Interviewer: The target is an archaeal DUF5659 domain-containing protein: MRKIFMKNKKKQVAISDFYLAAFLRAKGFRLLKVEWDKNNPHRAFFVFEDKEGRESLIENFLFGKAKIEPKSFISAIKELKQLLHSNL

The starting antibody Fv, numbered sequentially along each chain, is: VH: EVQLVESGGGLVQPGGSLRLSCAASGFFVGFHEMHWVRQAPGKGLEWVASIDLRDDIISYADSVKGRFTISADTSKNTAYLQMNSLRAEDTAVYYCARLHEGNEVVTIGGSYDDTSYWGQGTLVTVSS VL: DIQMTQSPSSLSASVGDRVTITCRASQSIDDDLAWYQQKPGKAPKLLIYSASTLESGVPSRFSGSRSGTDFTLTISSLQPEDFATYYCQQEYVDIDTFGQGTKVEIK

This is the structural model for those sequences.
Amino acid sequence: MRKIFMKNKKKQVAISDFYLAAFLRAKGFRLLKVEWDKNNPHRAFFVFEDKEGRESLIENFLFGKAKIEPKSFISAIKELKQLLHSNL
Amino acid sequence: EVQLVESGGGLVQPGGSLRLSCAASGFFVGFHEMHWVRQAPGKGLEWVASIDLRDDIISYADSVKGRFTISADTSKNTAYLQMNSLRAEDTAVYYCARLHEGNEVVTIGGSYDDTSYWGQGTLVTVSS
Amino acid sequence: DIQMTQSPSSLSASVGDRVTITCRASQSIDDDLAWYQQKPGKAPKLLIYSASTLESGVPSRFSGSRSGTDFTLTISSLQPEDFATYYCQQEYVDIDTFGQGTKVEIK
Repeated sequence: MRKIFMKNKKKQVAISDFYLAAFLRAKGFRLLKVEWDKNNPHRAFFVFEDKEGRESLIENFLFGKAKIEPKSFISAIKELKQLLHSNL
Repeated sequence: EVQLVESGGGLVQPGGSLRLSCAASGFFVGFHEMHWVRQAPGKGLEWVASIDLRDDIISYADSVKGRFTISADTSKNTAYLQMNSLRAEDTAVYYCARLHEGNEVVTIGGSYDDTSYWGQGTLVTVSS
Repeated sequence: DIQMTQSPSSLSASVGDRVTITCRASQSIDDDLAWYQQKPGKAPKLLIYSASTLESGVPSRFSGSRSGTDFTLTISSLQPEDFATYYCQQEYVDIDTFGQGTKVEIK
């Protein structure tokens, strides 16, 4: 019996704003990859698996209505900074 | 700039072994499915193997299963193809590739584009 | 395994001609099909993904379409740089099967 797996296509959201990416990470979004901007070598895209509520979370962050536990946010910032300084 | 550079090709006798390397830059191999695709002289493209370290999924074409091993070393940002028990029909140019995944992506802040990247290829010749 | 049957194997055409290449999948693969162009001594270049989406920088004379398991690559007005071999590739399952190729030659 042969098993053939369908490719796992995921709905994704690519975020270039570092602190917005840290906010989504702290809200439990799964980070799928980090990819450098083709046109700007100092900018990364953080690509997350998309999930319900993303639009509302981003809107709240952009308009100053976001709520987050401060140490969770700090932890996400450190995680993403460490990933950027790894051997990429 | 994304770049893939294959190396390790050469002339080998039937039954021999070779290890191909694919050095990547501009992205992290641990975040992408990496592929080997070969092309025999004057023939079409044949997919050989893939590895996705995110899901620990490795796949092989039937023609190479049990003889070839794909691997990756994230510390060197390099994918490998170990080829054992080589046969004349394995003679080909071997390409390393990061293929388009076809995901639906919403981009916030800039322009993100997921595309295919290929190396220049490395020639493997298996003959007596 | 998903088999991709590409036709024709080769064709001869003149600059300005409309060229149509087809690829049939042995089972449903939704829109998960890519078209590649390859010139001698070069790596393949992605033209179209998801059956009909043009890759960035690819001229608009290239187009792709799907009808069931039949996929079509069309070049509306062939240019000198379009003489090459074209491959379809399914992206539906982990075993990434290519079609056998279609060589487009100068008449």

Designer: However plausible they sound, all the structures and binding effects here are computed, not measured.

Interviewer: Light p.Asp32Gln: keep or toss?

Designer: Either; predicted binding is about the same, so the starting design stays. This CDR-L1 aspartate forms a salt bridge with target Lys9, whereas neutral glutamine only rests against it. Neighboring light Asp31 picks up the bridge, which may compensate.

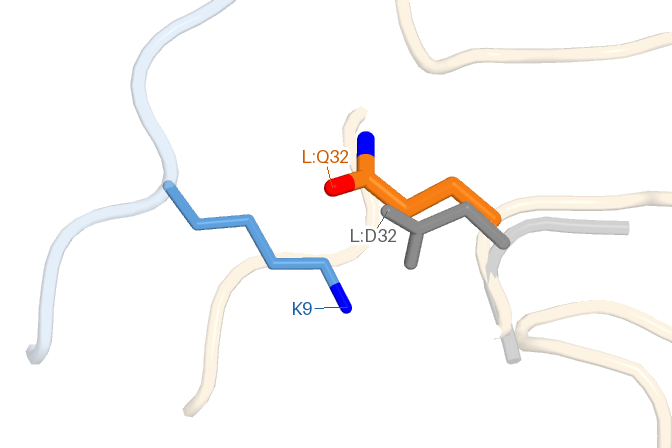
Light p.Asp32Gln near target Lys9, with the old side chain gray, the new one orange and target residues blue. In every panel, a dashed line is a polar contact in that particular model; some don't hold up in repeat predictions, and the text doesn't count them.

Interviewer: Is heavy p.Phe31Tyr/p.Val105Ile expected to increase affinity?

Designer: No real change is expected, so neither is kept. In CDR-H1, tyrosine retains phenylalanine's contact with target Leu32 and Lys33 but loses Val34. In CDR-H3, isoleucine lies against target Gln12 just as valine does. Elsewhere, heavy Phe28 gains contact with target Leu83, while heavy Glu101 loses its bridge to target Lys33.

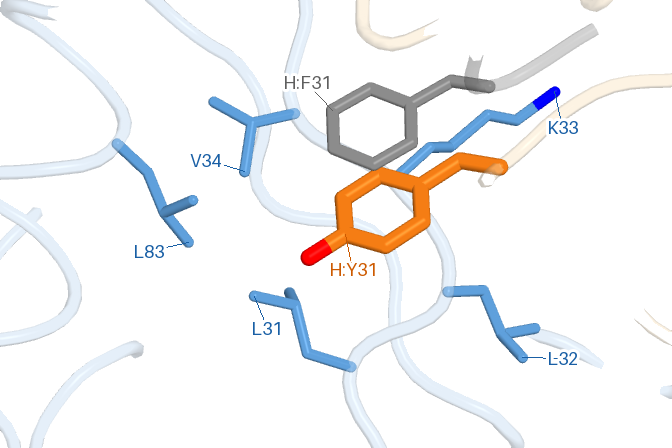
Heavy p.Phe31Tyr with target Leu31, Leu32, Lys33, Val34 and Leu83.

Interviewer: Would ordering light p.Tyr92Phe/p.Asp96Leu give me a better binder?

Designer: No, a roughly equivalent one by prediction, so we leave it. Both sit in CDR-L3. Phenylalanine preserves the contact with target Met6 and the backbone hydrogen bond to Lys7, while leucine gives up a salt bridge to that lysine. Apparently the tyrosine hydroxyl and this bridge are dispensable.

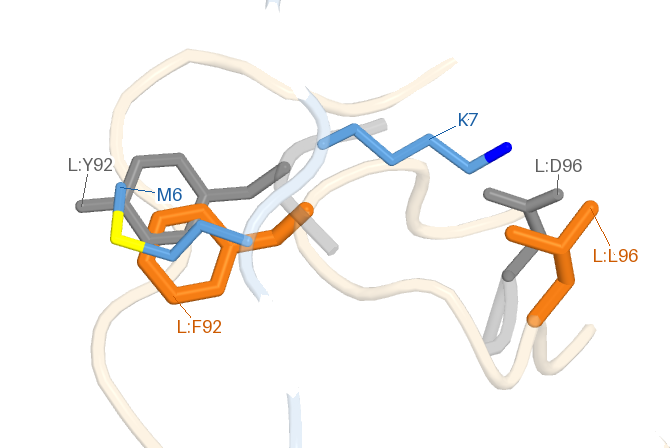
Light p.Tyr92Phe/p.Asp96Leu beside target Met6 and Lys7.

Interviewer: Keep or toss heavy p.Glu33Lys with light p.Tyr92Ile?

Designer: Toss; predicted binding worsens. The mutant cannot be placed reliably on the target, so its contacts are unknown. Heavy Glu33, in CDR-H1, only grazes target Lys7, but a lysine there could repel it. Isoleucine also removes the light-chain ring lying against target Met6. Either could be responsible.

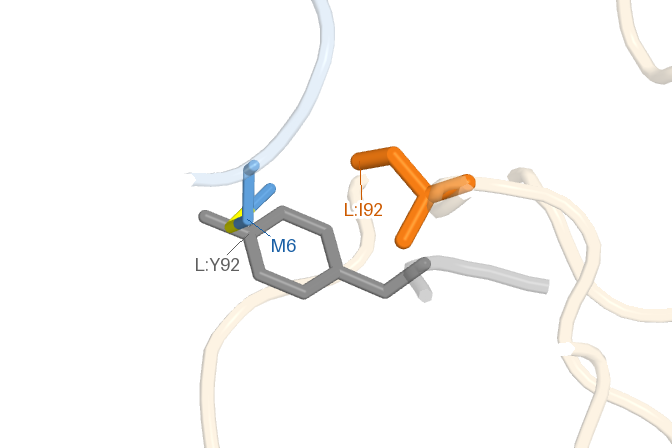
Light p.Tyr92Ile next to target Met6.

Interviewer: Should affinity rise with heavy p.Tyr112Asn and light p.Tyr92Val?

Designer: No, a large drop is expected, with no dependable structure for the complex. Heavy Tyr112, in CDR-H3, covers target Ala14, Phe45 and Val47 and hydrogen-bonds to Lys33 and Glu35. Asparagine is probably too small and polar for that patch, though light position 92 loses its ring too and may share the blame.

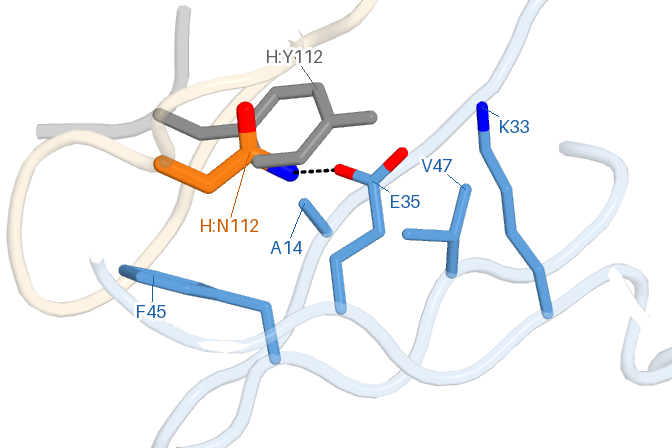
Heavy p.Tyr112Asn among target Ala14, Lys33, Glu35, Phe45 and Val47.

Interviewer: Would I get a better binder by ordering heavy p.Phe28Val/p.Asn103Asp?

Designer: No, a far worse one is predicted, and its placement is uncertain. Heavy Phe28, in CDR-H1, only brushes target Asn87 and Leu88. Heavy Asn103, in CDR-H3, hydrogen-bonds to the backbone of target Lys10 and contacts Gln12. Aspartate lacks the amide's hydrogen-bond donor, a possible cause, but the two substitutions can't be separated.

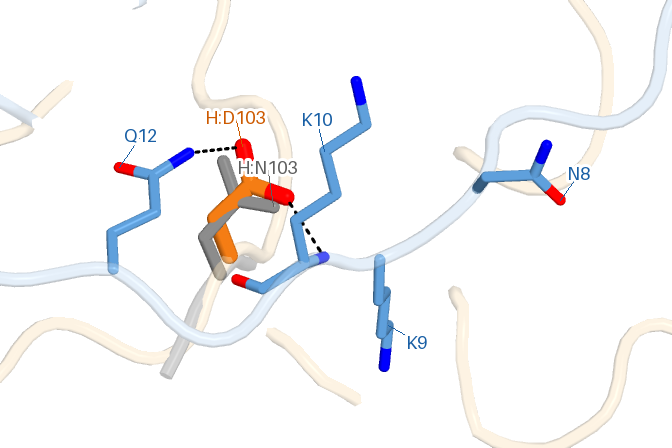
Heavy p.Asn103Asp with target Asn8, Lys9, Lys10 and Gln12.

Interviewer: Light p.Glu91Asp: keep or toss?

Designer: Keep; predicted binding improves, making this the best design so far. The CDR-L3 glutamate hardly reaches target Lys7. Aspartate instead forms a salt bridge with target Lys9, and its backbone hydrogen-bonds to that residue. Heavy Asn103 also settles against target Lys10. The charge is unchanged, so the shorter side chain probably positions it better.

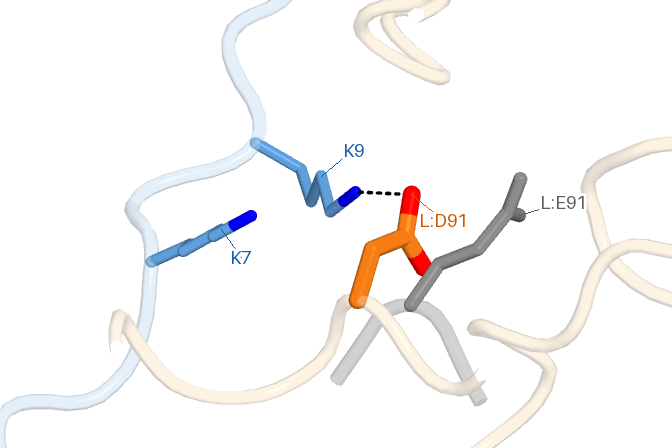
Light p.Glu91Asp beside target Lys7 and Lys9.

Interviewer: On that background, is heavy p.Glu33Tyr with light p.Asp32Asn expected to increase affinity?

Designer: No, a decrease is expected. In the best design so far, heavy Glu33 bridges to target Lys7, whereas tyrosine finds no stable partner. Light position 32 is marginal to target Lys9 before and after. Heavy Glu101 also loses its bridge to target Lys33. Removing acids from around these lysines plausibly costs more than the new contacts elsewhere repay.

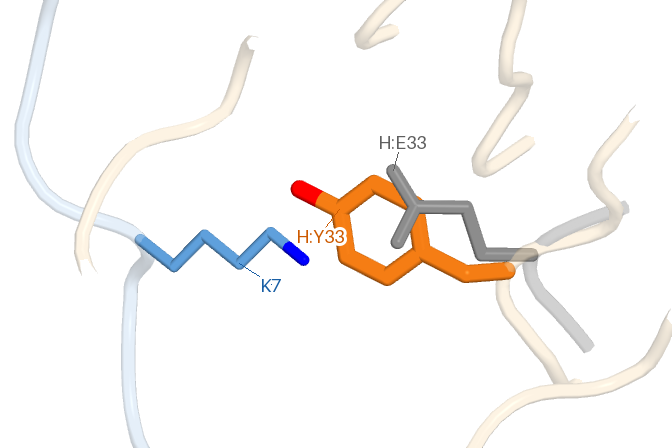
Heavy p.Glu33Tyr near target Lys7.

Interviewer: Would ordering heavy p.Val106Glu get me a better binder?

Designer: No, a comparable one is predicted, so valine stays. This CDR-H3 residue pairs with a target strand through backbone hydrogen bonds to Gln12 and Ala14, which glutamate retains. It turns simple contact with target Arg54 into a salt bridge, but approaches target Asp50 and Glu55, and light Asp91 loses its backbone bond to target Lys9. These effects may cancel.

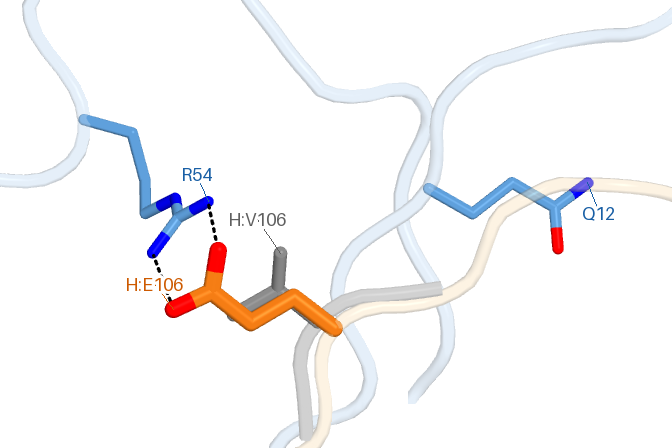
Heavy p.Val106Glu with target Gln12 and Arg54.

Interviewer: Heavy p.Phe31Leu with light p.Val93Glu: keep or toss?

Designer: Toss; modelled binding weakens. Leucine still meets target Leu32 and Lys33 but misses Leu83, which phenylalanine reaches in the best design so far. In CDR-L3, valine lies against target Ile4 and Phe5, while glutamate makes only glancing contact nearby. Framework salt bridges to target Arg2 also disappear. A charge may suit that nonpolar spot poorly, though neither substitution is isolated.

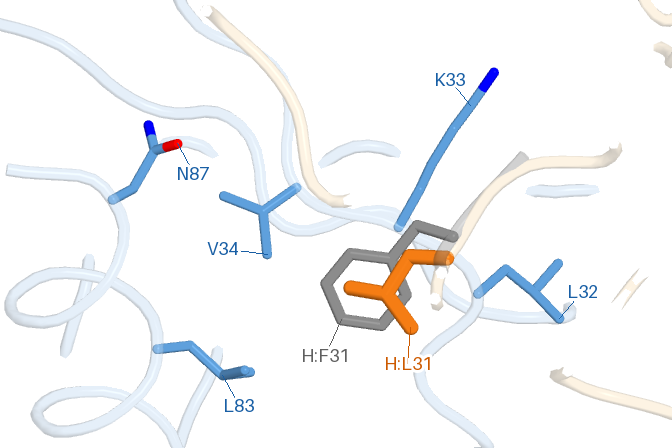
Heavy p.Phe31Leu with target Leu32, Lys33, Val34, Leu83 and Asn87.

Interviewer: Is heavy p.Val105Thr/p.Val106Glu expected to raise affinity?

Designer: Yes, an increase is expected, and both join light Asp91 in the best design so far. Threonine is shaped like valine and keeps its contact with target Gln12, but adds a hydrogen bond to it. Heavy Asn103 now bonds to that glutamine too, and heavy Glu106 bridges to target Arg54. Since the glutamate alone changes little, threonine appears to make the difference, at least in this pairing.

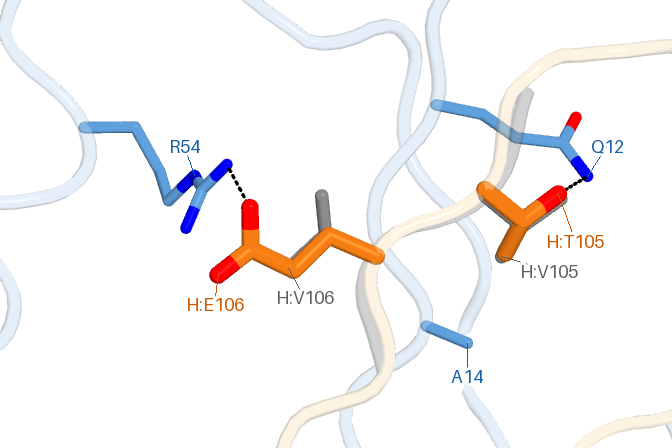
Heavy p.Val105Thr/p.Val106Glu with target Gln12, Ala14 and Arg54.

Interviewer: Would heavy p.Glu101Tyr/p.Thr107Trp be a better binder to order?

Designer: No, it is predicted to be much worse, with no trustworthy binding arrangement. Both positions are in CDR-H3. Heavy Glu101 bridges to target Lys33 and makes a backbone hydrogen bond to Lys9, while heavy Thr107 sits against target Phe45. Tyrosine removes the charge, and either bulky ring might crowd the loop.

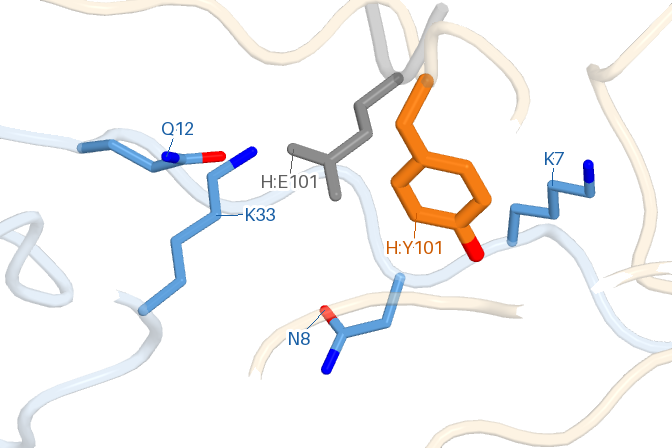
Heavy p.Glu101Tyr with target Lys7, Asn8, Gln12 and Lys33.

Interviewer: Keep or toss heavy p.Glu101Lys with light p.Asp32Asn?

Designer: Toss; predicted binding falls sharply, and the complex is too uncertain to read. Lysine would put a positive charge where glutamate pairs with target Lys33. Light Asp32 only skims target Lys9, so I suspect the charge reversal, although asparagine removes another acid from this basic neighborhood.

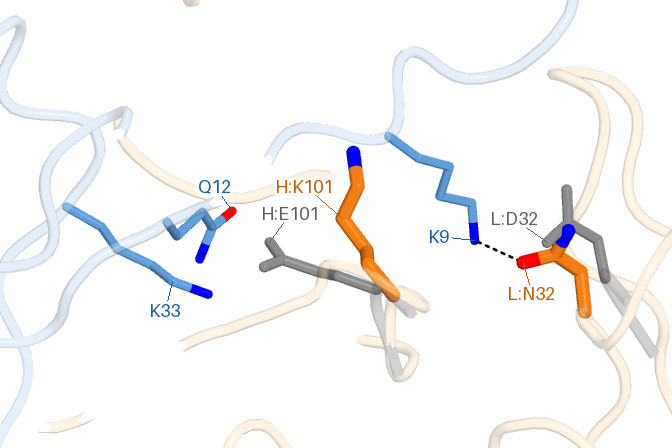
Heavy p.Glu101Lys and light p.Asp32Asn with target Lys9, Gln12 and Lys33.

Interviewer: Do you expect higher affinity from heavy p.Phe31Met with light p.Val93Thr?

Designer: Yes, a gain is predicted, and both carry forward into the best design so far. Phenylalanine here contacts target Lys33 and Val34; flexible methionine keeps Lys33 and trades Val34 for Leu31 and Leu83. Threonine holds on to target Ile4 but lets go of Phe5. Heavy Phe28 also reaches target Leu83, and heavy Asp55 gains a bridge to target Lys10, though heavy Tyr112 loses its bond to target Glu35. A better fit around the target leucines may help, but I can't credit either substitution alone.

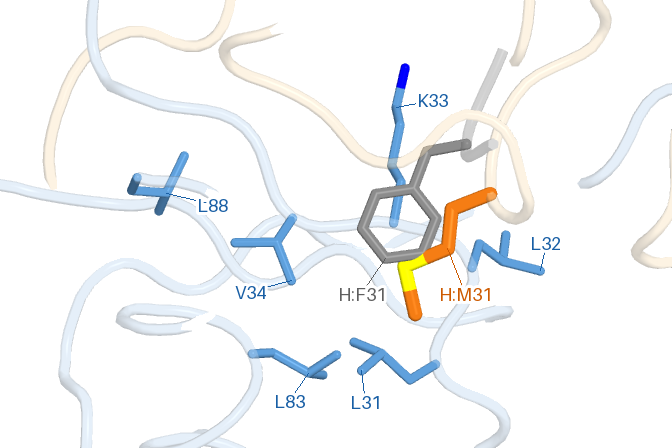
Heavy p.Phe31Met with target Leu31, Leu32, Lys33, Val34, Leu83 and Leu88.

Interviewer: Would ordering heavy p.Tyr112Glu with light p.Asp94Ala improve on that?

Designer: No, the prediction is a far worse binder with no reliable placement. Glutamate would replace the ring covering target Ala14, Phe45 and Val47 with a charge. Light Asp94, in CDR-L3, bonds to target Phe5 through its backbone, which alanine could in principle still do. That points toward the lost tyrosine, as with the asparagine mutant, without proving it.

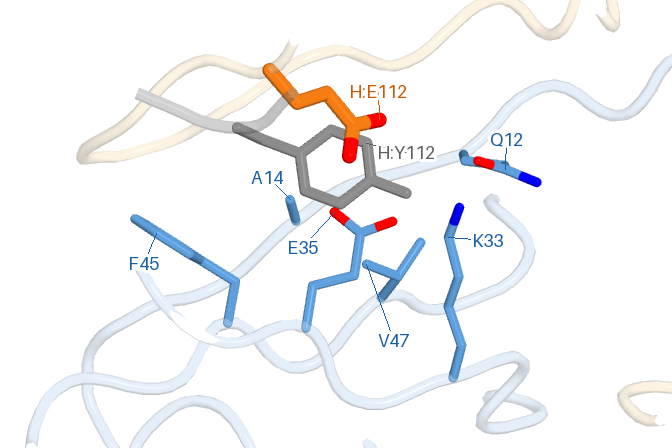
Heavy p.Tyr112Glu with target Gln12, Ala14, Lys33, Glu35, Phe45 and Val47.

Interviewer: Heavy p.Asp55Glu/p.Thr105His: keep or toss?

Designer: Toss; predicted binding is much weaker. In CDR-H2, glutamate retains aspartate's bridges to target Lys10 and Arg30. Histidine still touches target Gln12, but the hydrogen bonds to it from heavy positions 105 and 103 vanish, as does the bridge from light Glu55 to target Lys38. Those losses may contribute, but don't fully explain so large a drop.

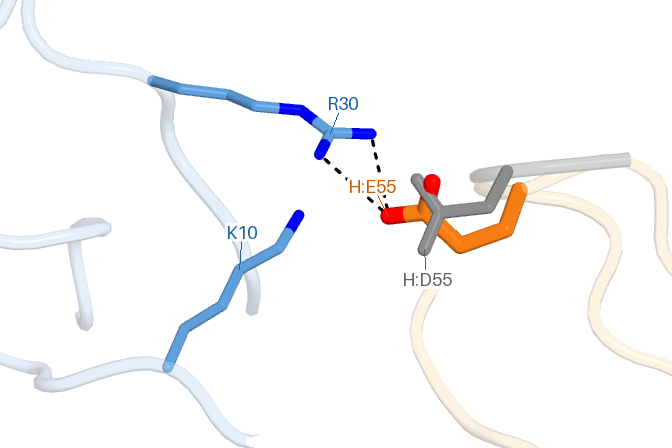
Heavy p.Asp55Glu with target Lys10 and Arg30.

Interviewer: Which design comes out best overall?

Designer: The one combining heavy p.Phe31Met/p.Val105Thr/p.Val106Glu with light p.Glu91Asp/p.Val93Thr. It is predicted to bind far better than the start, with moderate confidence in the modelled interface.

Its sequence is: VH: EVQLVESGGGLVQPGGSLRLSCAASGFFVGMHEMHWVRQAPGKGLEWVASIDLRDDIISYADSVKGRFTISADTSKNTAYLQMNSLRAEDTAVYYCARLHEGNETETIGGSYDDTSYWGQGTLVTVSS VL: DIQMTQSPSSLSASVGDRVTITCRASQSIDDDLAWYQQKPGKAPKLLIYSASTLESGVPSRFSGSRSGTDFTLTISSLQPEDFATYYCQQDYTDIDTFGQGTKVEIK

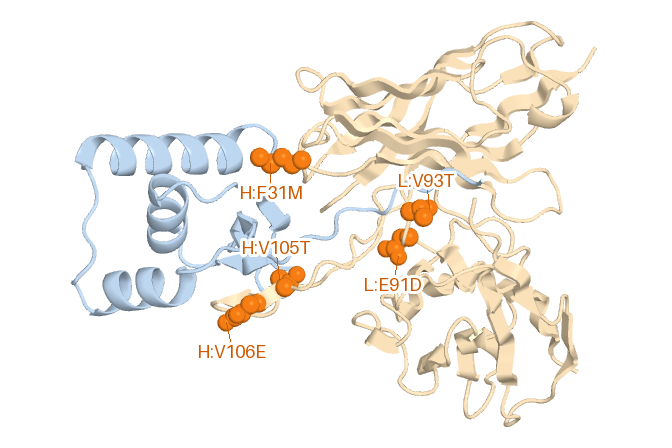
The whole final complex, with the target pale blue, the binder pale orange and side chains that differ from the start as orange spheres.

Interviewer: What does this target want from a binder?

Designer: The predictions favor a CDR-H3 whose backbone, at heavy positions 104, 106 and 108, pairs with the target strand from Gln12 to Ser16. Around it, they favor small hydrogen-bonding side chains, heavy Asn103 and Thr105, at target Gln12, and an aromatic heavy Tyr112 over target Ala14, Phe45 and Val47.

They also favor well-placed acids facing the target's basic residues: light Asp91 at Lys9, heavy Glu33 at Lys7, heavy Glu101 at Lys33 and heavy Glu106 at Arg54. An extra salt bridge alone need not help, especially near the target's own acids. The best combination also has flexible, nonpolar heavy Met31 by target Leu31 and Leu83, a ring at light 92 against target Met6, and small, uncharged light Thr93 by target Ile4.

They argue against lysine or tyrosine at heavy 33 and 101, aspartate at heavy 103, histidine at heavy 105, tryptophan at heavy 107, glutamate at light 93, and losing the rings at heavy 112 or light 92. All those warnings come from paired substitutions, so each is firmer for the pair than for any one position.